# An antibody Fv against penicillin-binding protein-related factor A

The binder covers two helical stretches of the target and the short loop between them. One helix presents a pair of glutamates, the loop carries serine, threonine and lysine, and the other helix mixes polar and hydrophobic side chains. The target is penicillin-binding protein-related factor A from an unclassified Caudoviricetes virus, possibly just one domain of it.

Target sequence: MNTSSQKMAKSRRLTLMNVGKIFEQKFKESIPKDVAVIRLHDSASGFGQDSRSTRFSMKSPFDFILFKTPCMYCLELKSTDKKSFSFECEKPTKENLTKREIHWHQIQALTEYNKYCNCICGFVLDFRNDGTYFLSIKDFNKFKEESTKVSINIQDCIAYGAVQIDKKLKKKYYSYDVAKLLDKIGSDEIGKKNRI

Starting Fv: VH: EVKLDETGGGLVQPGRPMKLSCVASGFKFEYYYMNWVRQSPEKGLEWVAQIRFAFENYETYYSDSVKGRFTISRDDSKSSVYLQMNNLRVEDMGIYYCTGQLNARVYWGQGTSVTVSS VL: DVVMTQTPLSLPVSLGDQASISCRSSQSLVHSGGNNLLRWYLQKPGQSPKVLIYKASKRQSGVPDRFSGSGSGTDFTLKISRVEAEDLGVYFCSQDLSLPYTFGGGTKLEIK

The predicted pose of the binder on its target:
């Protein structure tokens, strides 16, 4: 017979499992219907699941491409129960195989796509009950350049210009005000261009 | 534009107290470490004290030469940092700069002069 | 405490000369992430120090490209490829790897 403490321990353990995928799913469900959405996945190079598969070599650049005129949004989503996200400062090598939460290839891809006009690239960083933030790749790279750490916390995000994403707890899981987010960061980007 | 304006310096006799103030503008003060750095002809530039921000519990650090005599504090609502200097000695004389630090980013004030003489 | 030693103490130059200033630390300034936590400052007469170089080799925004920093570990160099009148003053190196932060004794760049 499960006690109240035992049921809470099980629920907490199951919640920690798959929380990252749940975050991505709930964020995607929160995207307005008038926003075009492309979800990117790692490429599978093997065809025929019942045979010896060819090894994968293609990693997705980031999680989502959103389009709401006139802007395209390239987003990588991360969720943690820790106080910070670790990140890779340089391309991984045999000598530096330490896994980090924010991967070098994601940083590079977001940086590259950010060069396109009206393309807004960055991270959606979910600190769960402590808040959810959008940090542009420009601001992330400025933090990375100026910092001595290989991790980023909430105050780092805010200090470097992160936008907090409004959210509401709906029964068990959050919904996110993605519409308000896109309007704010889209308007900020268009405003910067008009000043030039 | 970033500004750090130090005030409160002047002439003081050995053994007496003095309080320096620094008012900041043009940056997100509450996310910066704040320091005092002093400069004298004899010792050059010397770091004096640091106060961290709210998320690091406003922790304070002092150089050994001032520990127990000086107290650094801040008021985020006024974007201000302070240095209470007690039992001043002649070797404490110099120009006192307020600095703001966020990672590699460092801002300096113009300094306020402290003269310790009988 | 990390001791910072600068040489030379005085560096007389003519305008247009190359200048080179050395800074040595008593301990390695390499942070665990591979960065060298050394800054170069210029202090002009009557002014506070201004950052020129951070992380040993990175120019602060607005600093001309005639300034360059190099070195690693304990040995660091600031070079000015073509000295201009606005470059005259006292140069300091500093470390911010560990408290207490410490500064070099300064190098006065002055006209011959």
């Amino acid at each position: 017979m499960n006690t109240s403490s035992q049921k809470m321990a099980k629920s907490r353990r199951l919640t920690l499992m798959n929380v990252g995928k749940i975050f991505e799913q709930k964020f995607k469900e929160s995207i307005p219907k008038d926003v075009a959405v492309i979800r990117l996945h790692d490429s599978a190079s093997g065809f025929g699941q019942d045979s010896r598969s060819t090894r994968f070599s293609m990693k997705s650049p980031f999680d989502f491409i959103l389009f709401k005129t006139p802007c395209m949004y390239c987003l990588e989503l991360k969720s943690t129960d820790k106080k910070s996200f670790s990140f890779e400062c340089e391309k991984p090598t045999k000598e530096n195989l330490t896994k980090r939460e924010i991967h070098w290839h994601q940083i590079q891809a977001l940086t590259e796509y950010n060069k396109y006009c009206n393309c807004i690239c960055g991270f959606v960083l979910d600190f769960r009950n402590d808040g959810t933030y959008f940090l542009s790749i420009k601001d992330f790279n400025k933090f990375k350049e100026e910092s001595t750490k290989v991790s980023i916390n909430i105050q780092d995000c805010i200090a470097y210009g992160a936008v907090q994403i409004d959210k509401k707890l709906k029964k068990k899981y959050y919904s996110y005000d993605v519409a308000k987010l896109l309007d704010k960061i889209g308007s900020d980007e268009i405003g910067k261009k008009n000043r030039i | 534009e970033v500004k750090l304006d130090e005030t409160g310096g002047g002439l003081v006799q050995p053994g007496r107290p003095m309080k320096l103030s620094c008012v900041a503008s043009g940056f997100k003060f509450e996310y910066y470490y704040m320091n005092w750095v002093r400069q004298s002809p004899e010792k050059g530039l010397e770091w004096v004290a640091q106060i961290r921000f709210a998320f690091e519990n406003y922790e304070t650090y002092y150089s050994d030469s001032v520990k127990g005599r000086f107290t650094i504090s801040r008021d985020d609502s006024k974007s201000s940092v302070y240095l209470q200097m007690n039992n001043l000695r002649v070797e404490d004389m110099g120009i006192y700069y307020c600095t703001g630090q966020l990672n590699a980013r460092v801002y300096w004030g113009q300094g306020t002069s402290v003269t310790v003489s009988s | 405490d990390v001791v910072m030693t600068q040489t030379p103490l005085s560096l007389p130059v003519s305008l247009g000369d190359q200048a080179s200033i050395s800074c040595r630390s008593s301990q390695s300034l390499v942070h665990s992430g591979g960065n060298n936590l050394l800054r170069w400052y210029l202090q002009k007469p009557g002014q506070s120090p201004k950052v020129l170089i951070y992380k040993a080799s990175k120019r602060q925004s607005g600093v001309p490209d005639r300034f360059s920093g190099s070195g690693s570990g304990t040995d660091f160099t600031l070079k000015i490829s073509r000295v201009e009148a606005e470059d005259l003053g006292v140069y300091f190196c500093s470390q911010d790897l560990s408290l207490p932060y410490t500064f070099g004794g300064g190098t006065k760049l002055e006209i011959k």

All structures here are computer predictions, and every outcome is calculated from the modelled interface rather than measured. Residues are numbered sequentially along each chain, not by an antibody numbering scheme. Each variant is built on the incumbent, the best design so far, and compared with it.

## The light chain at the target's loop

The first variant carries light-chain Asn35Asp, in CDR-L1, where the asparagine only grazes the target's Ser147 and Thr148. Predicted affinity rises, and the variant becomes the incumbent. The aspartate touches the same residues just as lightly, so its own contacts do not explain the gain. Elsewhere, light-chain Lys55 comes to rest against the target's Glu146, while heavy-chain Phe53 leaves the target's Gln155. Heavy-chain Arg105 also no longer sits close to the target's Lys142, which may relieve repulsion between positive charges.

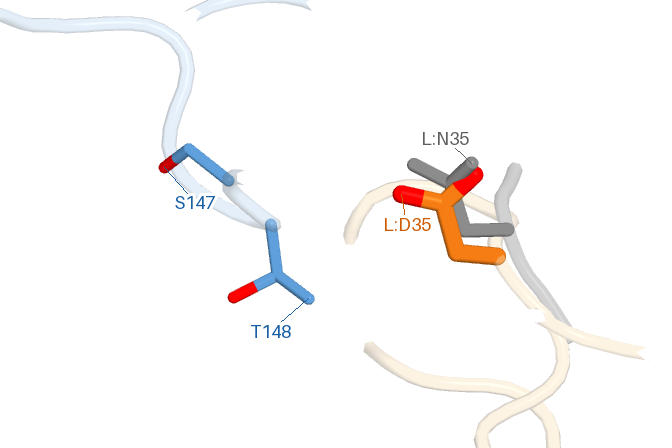
Light-chain Asn35Asp is shown near Ser147 and Thr148, with the old side chain in gray, the new one in orange and target residues in blue. Each close-up shows one of several predicted models, with close polar atoms joined by dashes; the description keeps to bonds found in a majority of the models.

Light-chain Lys55His changes a CDR-L2 lysine that hydrogen-bonds to the target's backbone at Glu145 and Ser147 and lies against Glu146. The mutation is predicted to weaken binding greatly. The complex can no longer be modelled with confidence, so new contacts cannot be read. Histidine is shorter and mostly uncharged, and probably cannot replace an ammonium group reaching toward backbone carbonyls.

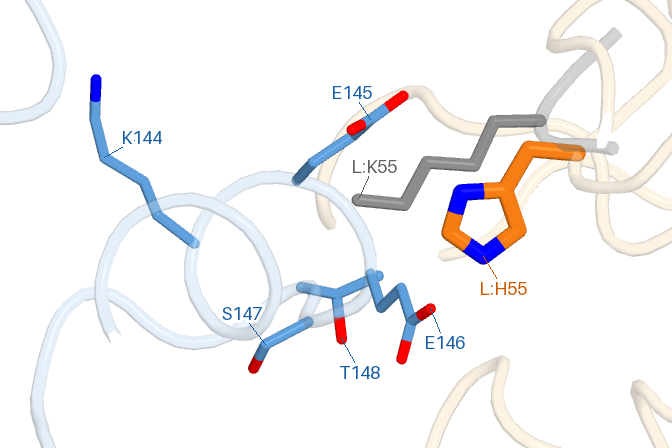
Light-chain Lys55His is shown with target residues Lys144 through Thr148.

## The heavy chain along the helices

Heavy-chain Tyr31Lys + Phe55Gly replaces two aromatic residues. Tyr31, in CDR-H1, lies across the target's Gln155, Ile158 and Ala159, and Phe55, in CDR-H2, touches Gln155. Predicted affinity falls sharply. No reliable binding arrangement emerges. Stripping both rings from this helix plausibly removes too much packing surface, but the variant cannot apportion the loss between them.

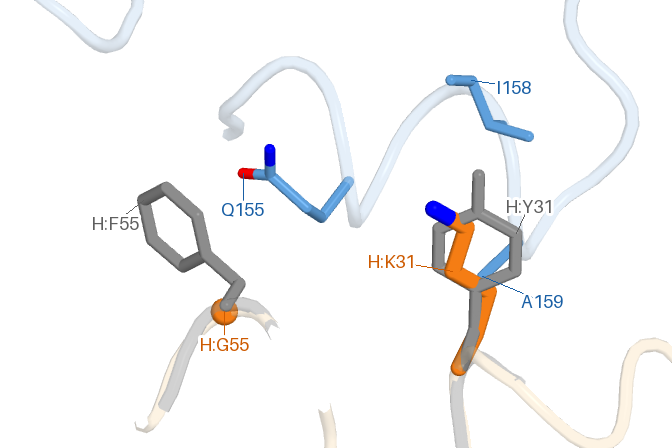
Heavy-chain Tyr31Lys + Phe55Gly is overlaid on the incumbent's pose beside the target's Gln155, Ile158 and Ala159.

In CDR-H3, heavy-chain Asn103Tyr replaces a residue that touches the target's Glu146 and Ser147 and hydrogen-bonds to Tyr160. The mutation is computed to be favorable and joins Asp35 in the new incumbent. The tyrosine nestles among the target's Phe143, Ser147, Lys149, Asp156 and Tyr160, with hydrogen bonds to Lys149 and Asp156. Light-chain Asp35 also settles against the target's Thr148. Tyrosine seems to suit this mixed pocket because its ring fills space beside aromatic neighbors while its hydroxyl reaches charged ones.

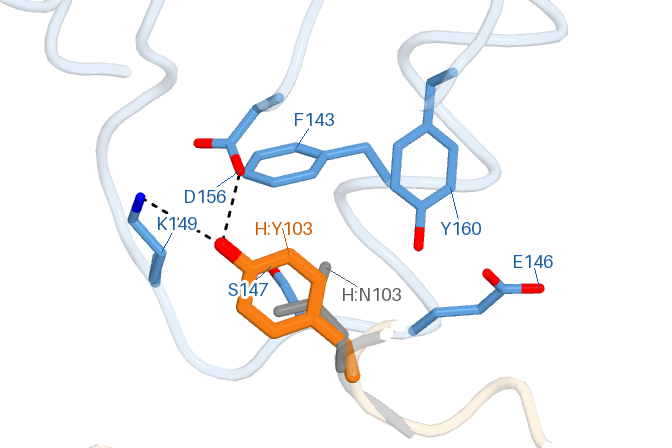
Heavy-chain Asn103Tyr is shown among the target's Phe143, Glu146, Ser147, Lys149, Asp156 and Tyr160.

## The light chain from Glu145 to Thr148

Light-chain Leu37Val shortens a CDR-L1 side chain that rests on the target's Thr148. The predicted effect is negative, and the incumbent stays. Valine keeps no consistent contact with the target, and heavy-chain Lys28 loses its contact with the target's Ile158. Although still hydrophobic, valine is probably too short to reach the threonine.

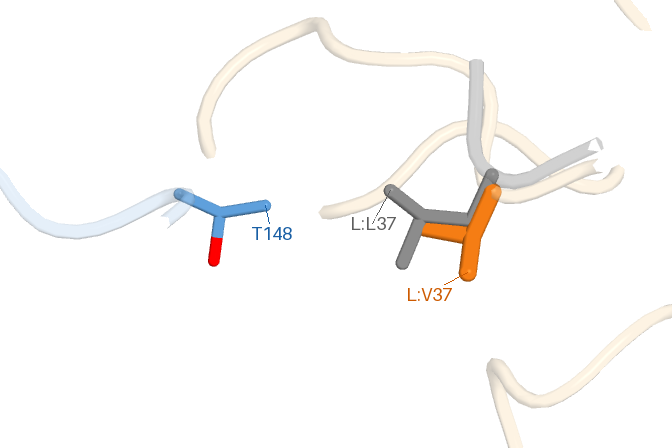
Light-chain Leu37Val is shown beside the target's Thr148.

Light-chain Lys55Arg revisits the lysine that binds the target's backbone at Glu145 and Ser147 and leans on Glu146. Predicted affinity falls. Arginine hydrogen-bonds to the backbone of Glu146 instead, light-chain His31 loses its packing with the target's Thr148, and heavy-chain Lys28 picks up the target's Ala159. Positive charge alone appears insufficient. Together with the histidine variant, this suggests that the site depends on lysine's particular length and compact tip.

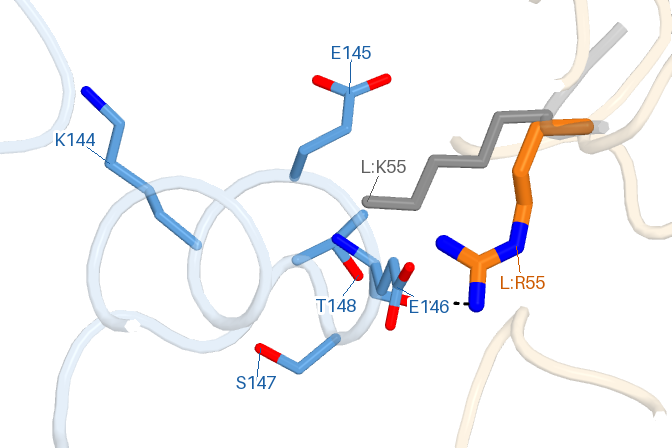
Light-chain Lys55Arg is shown with target residues Lys144 through Thr148.

## The heavy-chain loops from Glu146 to Tyr160

Heavy-chain Tyr31Trp + Tyr103Leu alters both the ring covering the target's Gln155, Ile158 and Ala159 and the ring in the Phe143 pocket, which hydrogen-bonds to Lys149 and Asp156. The pair is computed to be strongly unfavorable. The model finds no dependable placement for the Fv. Leucine cannot form side-chain hydrogen bonds and tryptophan may be too bulky, but either mutation, or both, could be responsible.

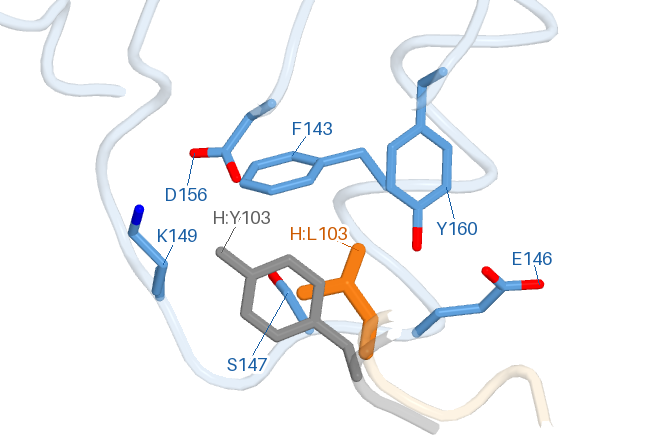
Heavy-chain Tyr103Leu is overlaid on the incumbent's pose among the target's Phe143, Glu146, Ser147, Lys149, Asp156 and Tyr160.

Heavy-chain Arg105Tyr changes the CDR-H3 arginine that forms a salt bridge with the target's Glu146 and packs against both it and Tyr160. Predicted affinity drops steeply. The binding mode becomes too uncertain to describe. A likely cause is the missing charge, since a neutral hydroxyl cannot form a salt bridge.

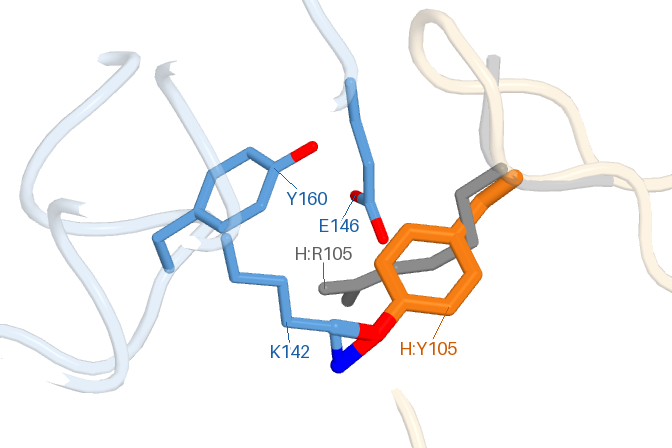
Heavy-chain Arg105Tyr is shown with the target's Lys142, Glu146 and Tyr160.

Heavy-chain Phe55Asn puts a small amide in place of the ring that touches the target's Gln155. Predicted affinity is essentially unchanged, so the incumbent keeps phenylalanine. Asparagine still meets Gln155, suggesting that this contact does not require an aromatic side chain.

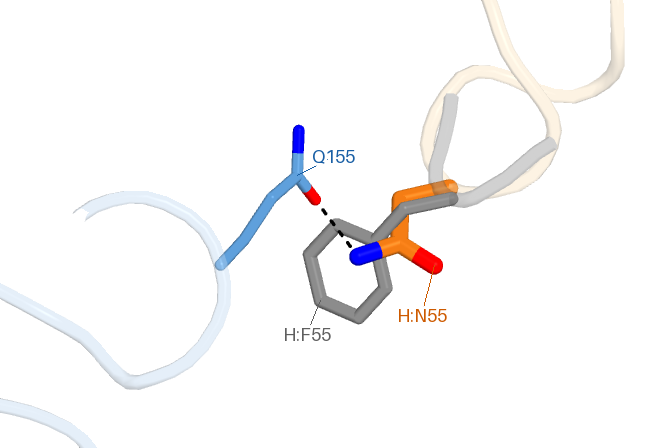
Heavy-chain Phe55Asn is shown beside the target's Gln155.

Heavy-chain Phe55Ala trims that same ring on Gln155 down to a methyl group. The predicted effect is neutral, and the incumbent again stands. Alanine only brushes the glutamine, so this contact seems to contribute little. That casts suspicion on Tyr31Lys in the earlier Tyr31Lys + Phe55Gly pair, although glycine could have its own effect on the loop.

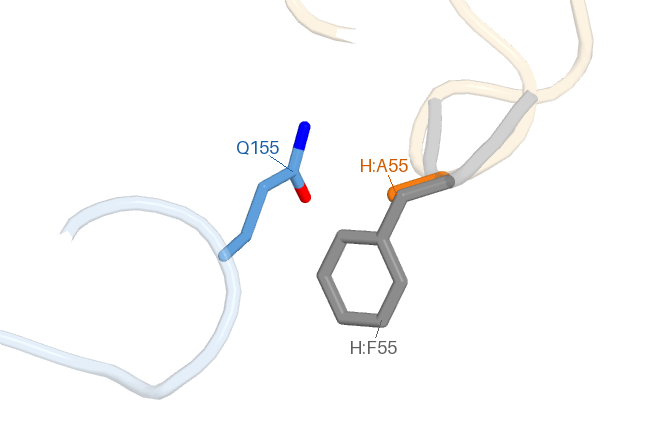
Heavy-chain Phe55Ala is shown beside the target's Gln155.

Heavy-chain Arg105Phe places a nonpolar ring where arginine pairs with the target's Glu146 and touches Tyr160. This is predicted to weaken binding severely. As with tyrosine, no trustworthy complex results. Both outcomes suggest that aromatic bulk is no substitute for a positive charge opposite the glutamate.

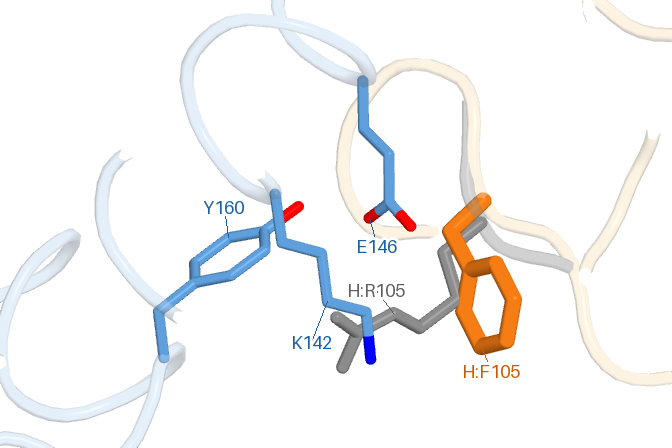
Heavy-chain Arg105Phe is shown with the target's Lys142, Glu146 and Tyr160.

Heavy-chain Arg105Asn + light-chain Leu37Thr puts smaller polar residues in place of the arginine at the target's Glu146 and Tyr160 and the leucine on Thr148. The predicted effect is strongly negative. Asn105 still touches Glu146 but makes no salt bridge, Thr37 has no lasting target contact, and heavy-chain Leu102 loses the target's Ala159. Both mutations echo earlier losses of charge or reach, though their shares cannot be separated.

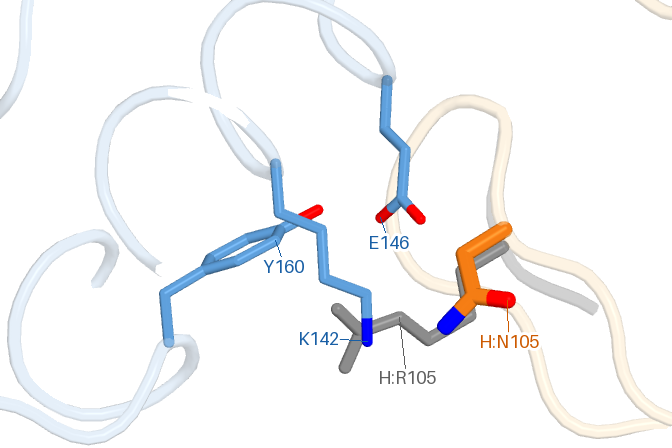
Heavy-chain Arg105Asn is shown with the target's Lys142, Glu146 and Tyr160.

## Around Gln155, Ile158 and Thr148

Heavy-chain Phe55Ile + light-chain Leu37Val changes the residues touching the target's Gln155 and Thr148, respectively. The combination is computed to be unfavorable. Ile55 keeps contact with Gln155 and heavy-chain Phe53 joins it there, but Val37 again falls short of the target. Leu37Val lowers predicted affinity on its own, so it is the likelier cause.

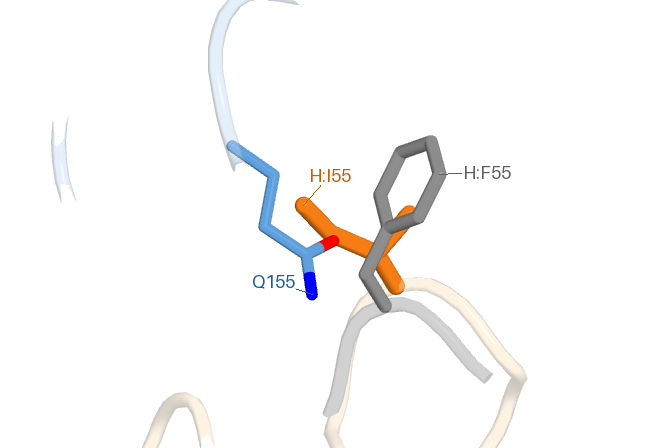
Heavy-chain Phe55Ile is shown beside the target's Gln155.

Heavy-chain Tyr31Ile swaps the ring spanning the target's Gln155, Ile158 and Ala159 for a branched aliphatic side chain. Predicted affinity falls by a wide margin. Isoleucine reaches only Ala159, and heavy-chain Arg105 is again close to the target's like-charged Lys142. Hydrophobicity alone seems inadequate here. Tyrosine's size and flat shape probably match the helix face, a reading consistent with the paired variants containing lysine or tryptophan.

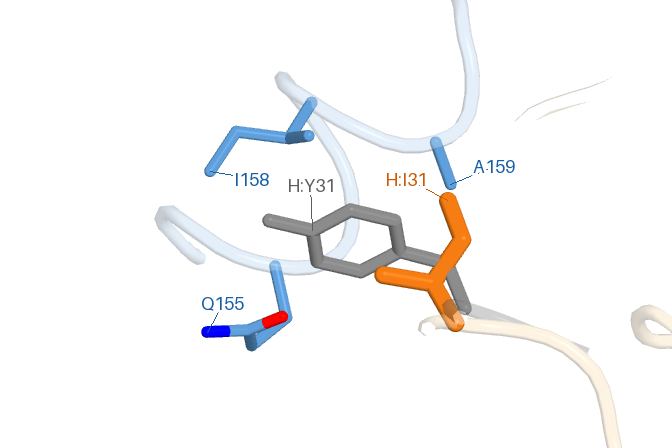
Heavy-chain Tyr31Ile is shown with the target's Gln155, Ile158 and Ala159.

Heavy-chain Lys28Leu + light-chain Gly33Ser changes a CDR-H1 lysine resting on the target's Ile158 and a CDR-L1 glycine with no persistent target contact. The pair is predicted to strengthen binding and becomes the incumbent. Leu28 keeps the Ile158 contact, and Ser33 now touches the target's Thr148. Leucine may be a better partner for a nonpolar isoleucine, and serine adds surface where glycine has no side chain, but neither is tested alone.

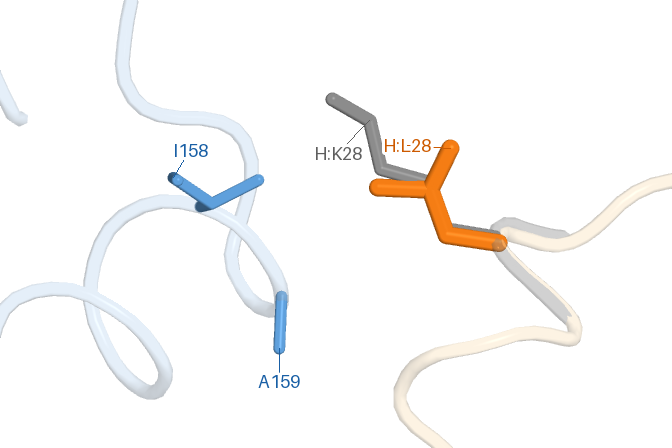
Heavy-chain Lys28Leu is shown with the target's Ile158 and Ala159.

## What the predictions favor at this surface

The best design overall carries heavy-chain Lys28Leu + Asn103Tyr and light-chain Gly33Ser + Asn35Asp. Its predicted affinity is far above that of the starting Fv, and its interface is modelled with confidence.

Final Fv: VH: EVKLDETGGGLVQPGRPMKLSCVASGFLFEYYYMNWVRQSPEKGLEWVAQIRFAFENYETYYSDSVKGRFTISRDDSKSSVYLQMNNLRVEDMGIYYCTGQLYARVYWGQGTSVTVSS VL: DVVMTQTPLSLPVSLGDQASISCRSSQSLVHSSGDNLLRWYLQKPGQSPKVLIYKASKRQSGVPDRFSGSGSGTDFTLKISRVEAEDLGVYFCSQDLSLPYTFGGGTKLEIK

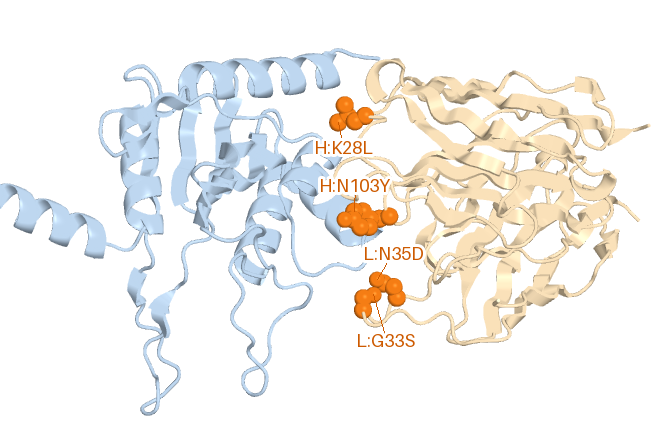
The whole final complex is shown with the target in pale blue, the binder in pale orange and the side chains that differ from the start as orange spheres.

Near the target's Glu145 and Glu146, the predictions favor precisely placed positive charges: heavy-chain Arg105 for the salt bridge and light-chain Lys55 for backbone hydrogen bonds. Heavy-chain Ala104 and light-chain Tyr54 and Lys58 also contact this stretch, though none is varied.

Tyrosine is favored at heavy-chain 103, where it fills the pocket between the target's Phe143 and Tyr160 and retains its hydrogen bond to Asp156 in the final model. It is also favored at heavy-chain 31, across the target's Gln155, Ile158 and Ala159, while heavy-chain 55 accepts much smaller residues. Around the target's Thr148, the predictions favor leucine's reach at light-chain 37 and aspartate at light-chain 35. Heavy-chain Leu28 and light-chain Ser33 are supported only as a pair.

The changes predicted to cost affinity, and so best avoided, are removing the charge at heavy-chain 105, replacing light-chain Lys55 even with arginine, giving up heavy-chain Tyr31, and shortening light-chain Leu37.